Reshaping a minibinder against toluene monooxygenase

The starting design was a 92-residue minibinder, modelled with three strands lying against its target, a toluene monooxygenase sequence from Pseudonocardiaceae.

Target: MTDVTHEPQLVPLNGIFADDYSQLLIPVMSDDTLAVVAEKIAHHSEGKRVRKRDKAKVVYHEGRKVPMHLTVAEAGIGPLDHVRVDYED

Starting binder: SLRVLRIIRRLRRKLKKKDLNPSEDLRIAKKKLKKMGYLAKAFARKIGDRYHVTLSIFDPKTGEMYQINEILDRFDEDEDEEDEDEDDEDDQ

This is the structural model for those sequences.
């Protein structure tokens, strides 16, 4: 078992949730899963500017859907990258 | 963080004074920040008749983050973001 010799890194992302027009600079950690990232980004506008829906969220990076169980580091997402979060169809 | 705040203050002042060249001012600020070891990324999106402009700044040494958001009536009018907005000072 490898202990964590690599500290989690702060990875601020430029996040957009659904059809909200505001880009938000959201602090996430390199070991956050994309599921956690999606909730962090959605938190600022879900139930406010963006109507809450009873559906799972998905994350897009570079125009592609990212598996939600990956961490930020595993997904190759870097600081100041754009990330779009939306509800799945 | 004092150095970044000075750059931010100058940029906001320029943008609020009906800046004729906002993309250039963003590019200059971004370059200054990068020379100082910061990560910086600038964006502009046309939404309706106005331009939403963002400069995001991250200091990886301290974890400090900064963001400038401005809505402008005008943004360097002859293009959307081109694929390459690199500043090439050497025309030769």
């Amino acid at each position: 078992m490898t202990d964590v010799t690599h500290e989690p890194q702060l990875v601020p992302l430029n996040g957009i949730f659904a059809d909200d027009y505001s880009q938000l600079l959201i602090p996430v950690m390199s070991d956050d899963t994309l599921a956690v990232v999606a909730e962090k980004i959605a938190h600022h506008s879900e139930g406010k500017r963006v109507r809450k829906r009873d559906k799972a969220k998905v994350v897009y990076h570079e125009g592609r859907k990212v598996p939600m169980h990956l961490t930020v580091a595993e997904a190759g997402i870097g600081p100041l990258d754009h990330v779009r979060v939306d509800y799945e169809d | 963080s004092l150095r970044v705040l000075r750059i931010i203050r100058r940029l906001r002042r320029k943008l609020k004074k009906k800046d004729l060249n906002p993309s250039e001012d963003l590019r200059i600020a971004k370059k200054k920040l990068k020379k100082m070891g910061y990560l910086a990324k600038a964006f502009a999106r046309k939404i309706g008749d106005r331009y939403h402009v963002t400069l995001s700044i991250f200091d990886p040494k301290t974890g400090e983050m900064y963001q400038i958001n401005e809505i402008l009536d005008r943004f360097d009018e002859d293009e959307d973001e081109e694929d390459e907005d690199e500043d090439d000072e050497d025309d030769q």

The binder's first strand ran past the target's Pro79, Leu80, His82 and Tyr21. The second met Leu10, Pro12 and Asn14, among others, and the third lay over Leu25 and Pro27. All structures and binding effects here were computed rather than measured, and may be mistaken. Each candidate added mutations to the best binder so far, called the parent sequence, and was compared with it.

The first candidate combined F43M and I57D. The binder's Phe43 had rested against the target's His82, while Ile57 only grazed Leu25. It was a far poorer predicted binder, with no reliable placement on the target. Putting charged aspartate at a hydrophobic strand position may have unsettled the fold, though methionine could share the blame.

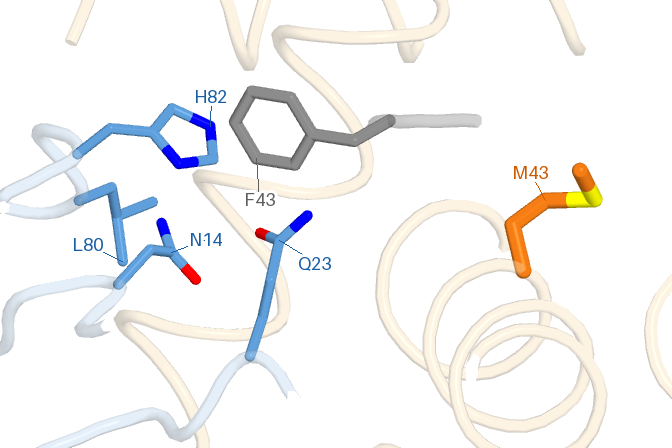
F43M laid onto the parent's pose, with the old side chain gray, the new one orange, and target residues Asn14, Gln23, Leu80 and His82 blue. Dashes in these pictures mark polar contacts in a single prediction; the text goes by what most predictions agree on, which may be fewer bonds.

Next came K41A, F58W and Q67K. Lys41 had touched the target's Leu80, Gln67 lay against Leu25, and Phe58 sat among Leu10, Pro12, Pro79 and Leu80. The modelled interface deteriorated. Ala41 still reached Leu80 and Lys67 added a hydrogen bond to the target's Gln23 backbone, but Trp58 lost Leu10 and the binder's Met65 lost Pro12. The larger ring may have fitted this hydrophobic patch less well.

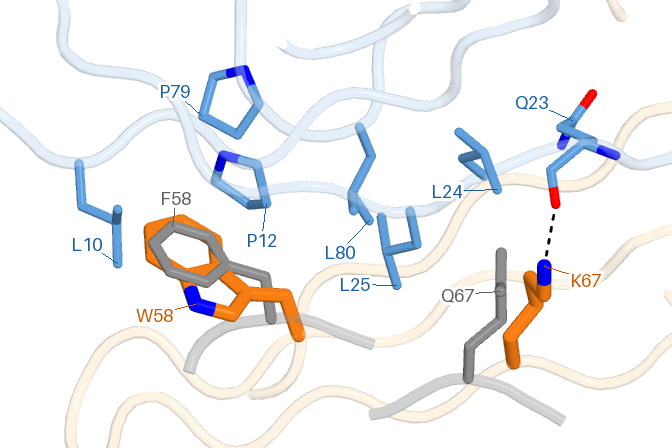
F58W and Q67K beside target residues Leu10, Pro12, Gln23, Leu25, Pro79 and Leu80.

K41I changed the same Leu80 contact, and S56W replaced a serine that hydrogen-bonded to the target's Asn14 and touched Leu25. The pair ranked far worse, and no convincing complex emerged. Tryptophan cannot reproduce serine's short hydroxyl and probably needed more room than was available.

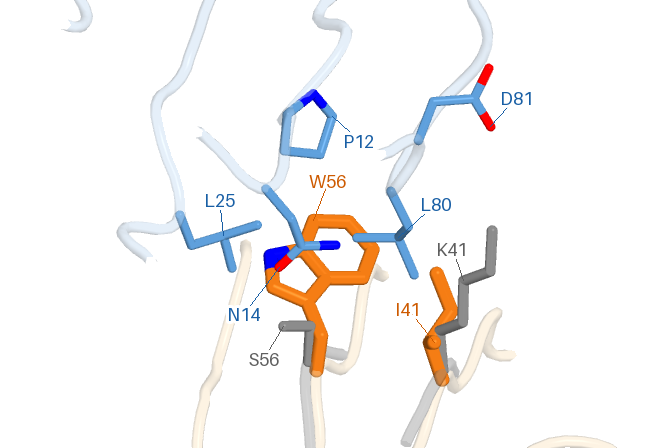
S56W and K41I on the parent's pose, near target residues Pro12, Asn14, Leu25, Leu80 and Asp81.

L39E and Y66E put glutamates in place of Leu39, which leaned on the target's Pro79, and Tyr66, which just brushed Leu25. Together they were expected to reduce affinity. Both contacts survived, and the binder's Gln67 even gained a hydrogen bond to Asn14. A carboxylate may simply be a poor partner for proline's nonpolar ring.

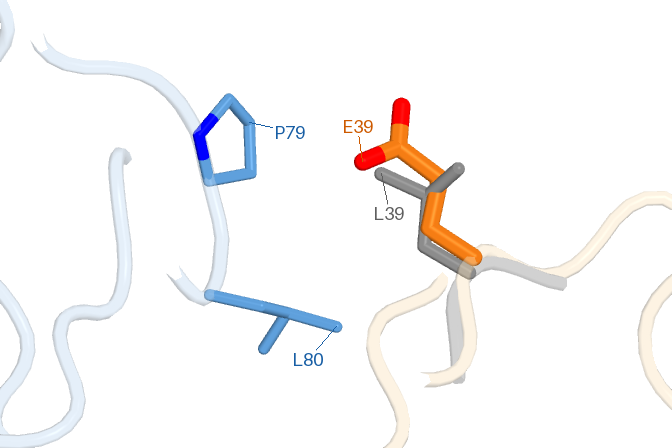
L39E beside the target's Pro79 and Leu80.

F43H and F58L exchanged the phenylalanines facing the target's His82 and its hydrophobic patch around Pro12. This candidate was a much poorer predicted binder, and its position on the target became uncertain. Leucine is hydrophobic too, but perhaps lacked the breadth to span the patch.

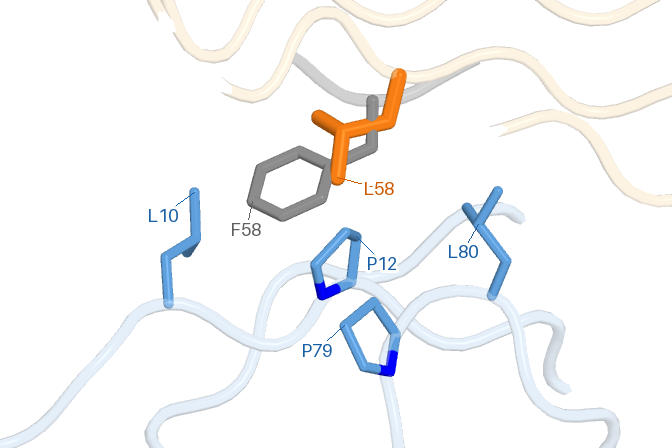
F58L among target residues Leu10, Pro12, Pro79 and Leu80.

F58W returned at that patch, now with Y66V at the fringe of the target's Leu25. The combination ranked worse. This time tryptophan kept all of phenylalanine's partners, and Val66 remained marginal, so the contacts did not explain the decline.

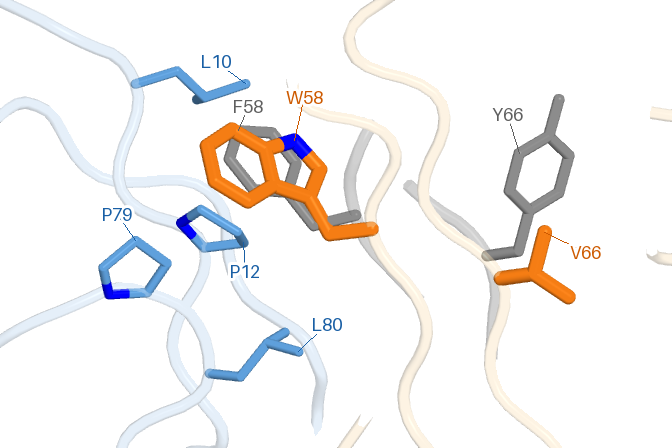
F58W and Y66V, with the target's Leu10, Pro12, Pro79 and Leu80.

On the third strand, Q67L replaced the glutamine lying against the target's Leu25, and N69Q lengthened an asparagine that scarcely reached Gln23. The modelled interface improved, and this became the parent sequence. Leu67 gave Leu25 a nonpolar partner, while Gln69 hydrogen-bonded to the Gln23 backbone, plausibly thanks to its extra methylene. Either or both could have helped.

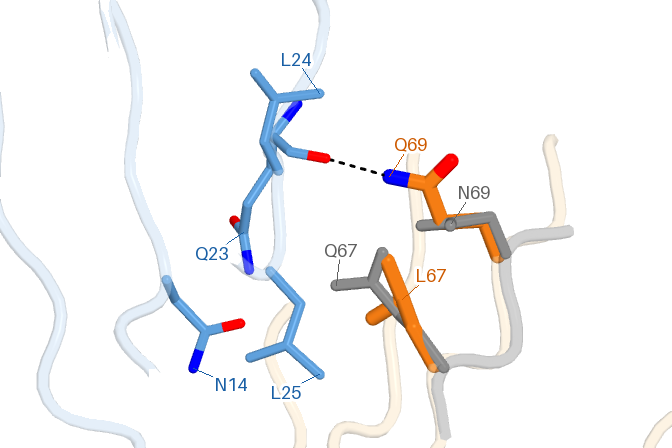
Q67L and N69Q beside target residues Asn14, Gln23, Leu24 and Leu25.

The following candidate carried K34R, K41A and F43N. Lys34, in a helix, had no lasting target contact. Lys41 touched Leu80 and, in this parent, formed a salt bridge with the target's Asp81, while Phe43 rested on His82. The trio was expected to enhance affinity and was carried forward. Arg34 stayed clear of the interface, Ala41 kept Leu80 without the salt bridge, and Asn43 kept His82 while hydrogen-bonding to Gln23. Elsewhere in the binder, Arg45 gained a hydrogen bond to the target's Tyr21 backbone and Thr54 lost one to Gln23. A small amide may have suited this polar corner better than a phenyl ring.

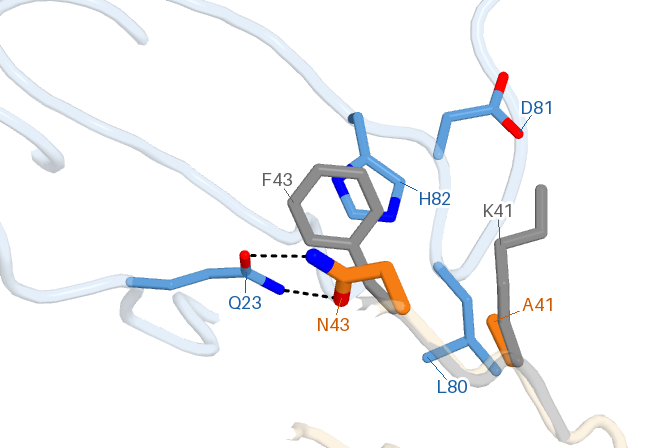
F43N and K41A near the target's Gln23, Leu80, Asp81 and His82.

K31R altered another helix residue without a regular target partner, and L67K replaced the leucine against the target's Leu25. The candidate ranked about the same, so the parent sequence stayed. Arg31 found no partner either. Lys67 still lay along Leu25 and hydrogen-bonded to the Gln23 backbone, suggesting that its long hydrocarbon stem could stand in for leucine.

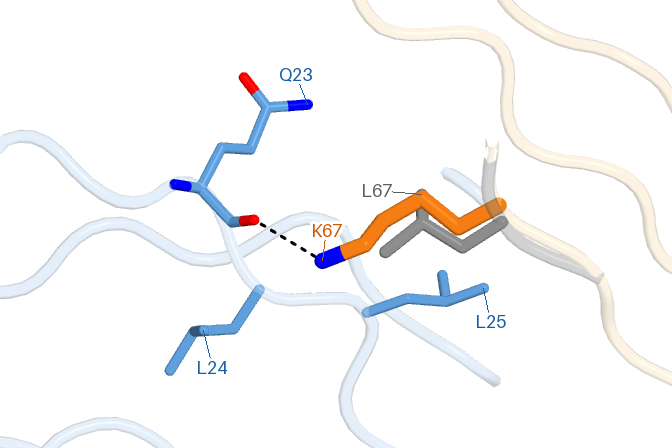
L67K beside target residues Gln23, Leu24 and Leu25.

R45N was then paired with Y66E. Arg45 had lain against the target's Ile16 while bonding to the Tyr21 backbone, and Tyr66 skimmed Leu25. These mutations were expected to hurt. Asn45, probably too short, lost both contacts, and Glu66 remained peripheral. The binder's Thr54 regained its bond to Gln23 and Met65 picked up Leu25, apparently without making up the difference.

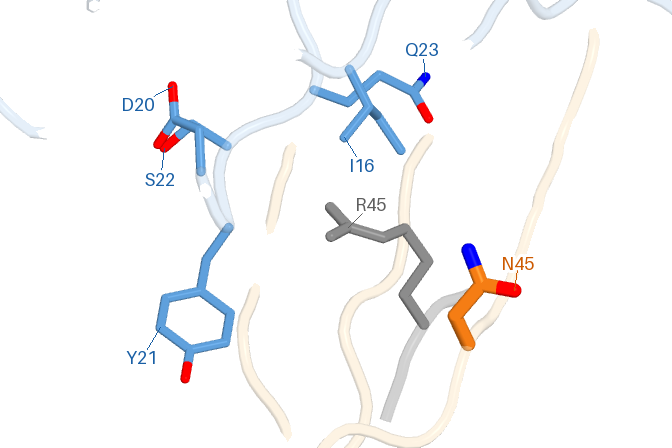
R45N with the target's Ile16, Asp20, Tyr21, Ser22 and Gln23.

I57L and F58Q changed neighbours on the second strand, one now grazing the target's Leu80, the other covering the hydrophobic patch. The result ranked far worse and had no dependable binding position. A polar amide was probably a poor substitute for an aromatic ring among leucines and prolines.

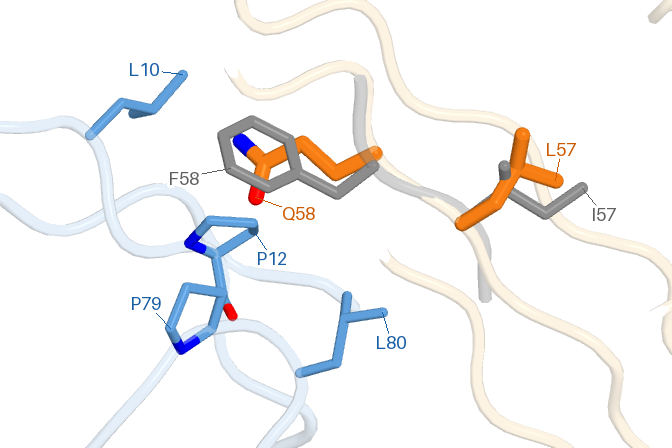
F58Q and I57L on the parent's pose, with target residues Leu10, Pro12, Pro79 and Leu80.

I47E replaced an isoleucine resting on the target's Tyr21, and Y66F removed the hydroxyl from the tyrosine near Leu25. The modelled interface deteriorated. Glu47 hardly met Tyr21, Phe66 stayed marginal, and the hydrogen bond to Gln23 shifted from the binder's Asn43 to Thr54. Losing nonpolar cover for the Tyr21 ring was a likely cost.

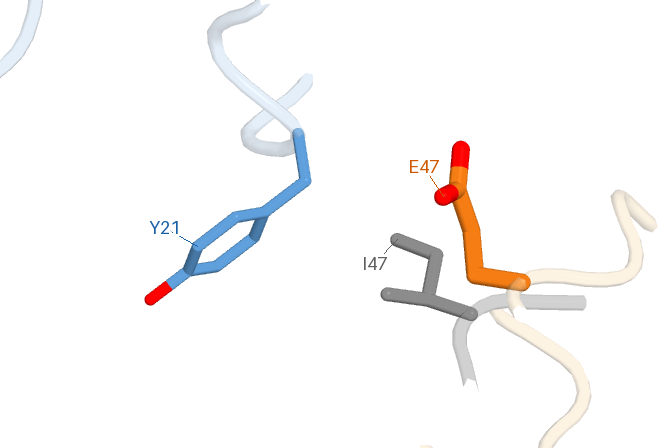
I47E beside the target's Tyr21.

S56Y, G63Y and Y66W all added bulk. Ser56 had bonded to the target's Asn14 beside Leu25, while Gly63 and Tyr66 made only glancing contact with Leu10 and Leu25, respectively. This was a far poorer predicted binder that could not be placed with confidence. Crowding at position 56 again seemed plausible, although replacing glycine could also have strained the backbone.

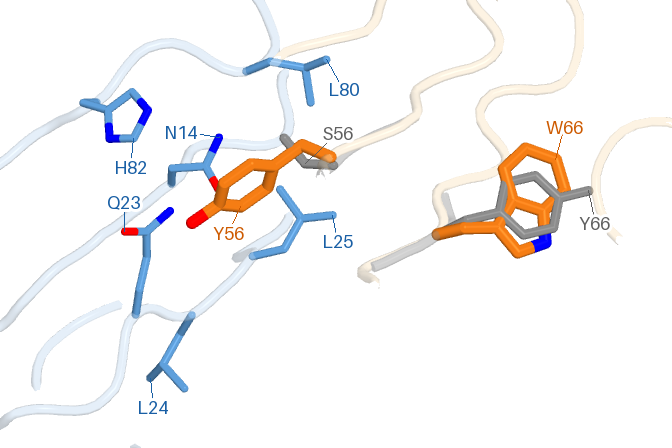
S56Y and Y66W on the parent's pose, near target residues Asn14, Gln23, Leu25, Leu80 and His82.

L39F and L67I replaced the leucines touching the target's Pro79 and Leu25. The pair ranked better and became the parent sequence. Phe39 reached Leu80 as well as Pro79, and Ile67 kept Leu25. The ring may have buried more nonpolar surface, and branched isoleucine generally suits strands, but their contributions were not separated.

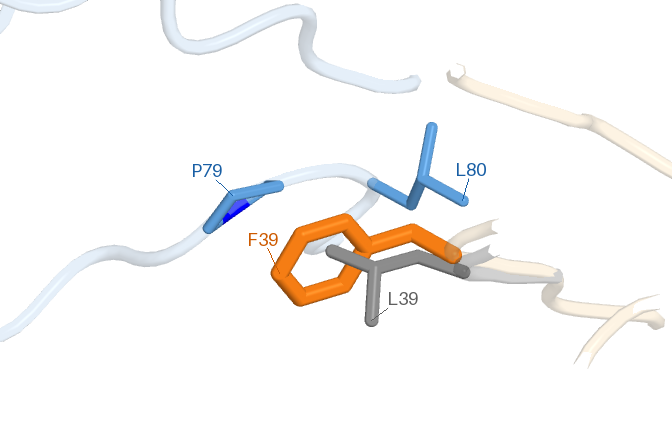
L39F beside the target's Pro79 and Leu80.

S56F and Q69G replaced the binder's hydrogen-bonding partners for Asn14 and the Gln23 backbone. They were expected to reduce affinity sharply, and the binder no longer settled into a credible pose. Neither new side chain could supply those bonds, and phenylalanine probably crowded the space by Leu25.

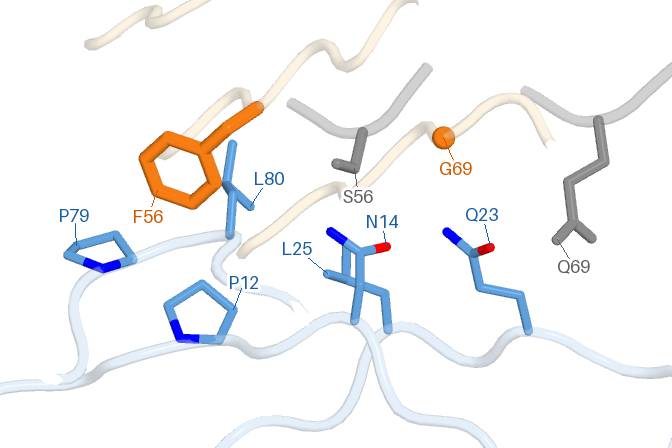
S56F and Q69G on the parent's pose, with the target's Pro12, Asn14, Gln23, Leu25, Pro79 and Leu80.

T54N changed a threonine lying against the target's Gln23, and F58M replaced the ring on the hydrophobic patch. This candidate ranked far worse, with no trustworthy docked structure. Flexible methionine may have lacked the flat surface the patch favored, though asparagine could also have weakened the strand.

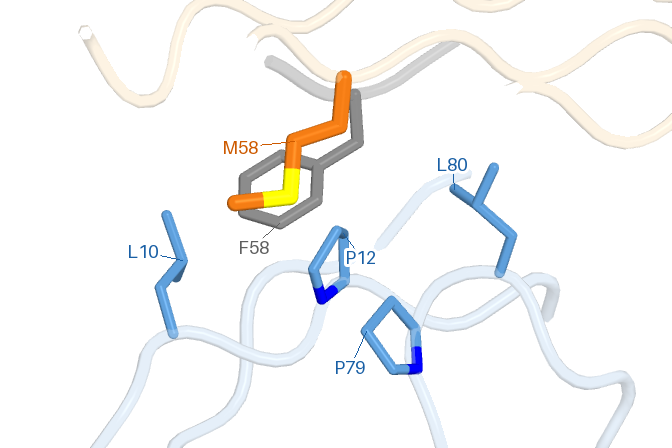
F58M on the parent's pose, among target residues Leu10, Pro12, Pro79 and Leu80.

The best design overall carried K34R, L39F, K41A, F43N, Q67I and N69Q. It was a far better predicted binder than the start, with a confidently modelled interface.

Final binder: SLRVLRIIRRLRRKLKKKDLNPSEDLRIAKKKLRKMGYFAAANARKIGDRYHVTLSIFDPKTGEMYIIQEILDRFDEDEDEEDEDEDDEDDQ

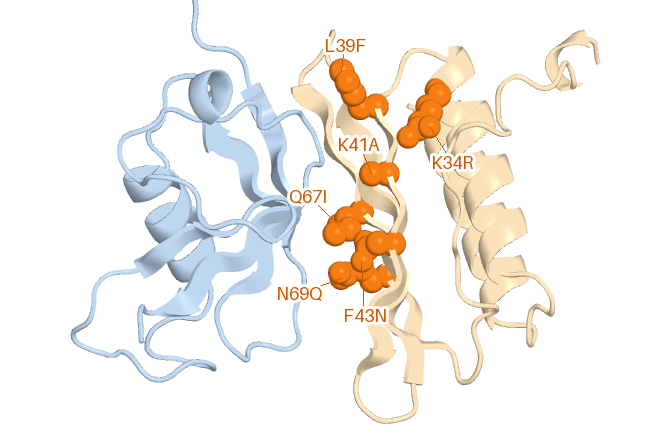
The final complex, with the target pale blue, the binder pale orange, and side chains that differ from the start as orange spheres.

Because mutations always came in groups, the preferences at single positions remain inferences. The predictions favored a nonpolar core: binder Phe58 across the target's Leu10, Pro12, Pro79 and Leu80, Phe39 beside it, and Met65 on Pro12 and Pro27. Ile47 suited the target's Tyr21, while Leu25 accepted isoleucine, leucine or lysine's stem at position 67. Alanine sufficed at 41.

Around that core, they favored polar side chains of the right length: small Ser56 for the target's Asn14, Asn43 and Gln69 for Gln23, and long Arg45 for Ile16 and the Tyr21 backbone. They argued against aromatic bulk at 56, glutamate at 39 or 47, and every tested replacement of Phe58. Tyr66 also looked worth keeping, since all candidates that changed it ranked worse despite its faint contact with the target.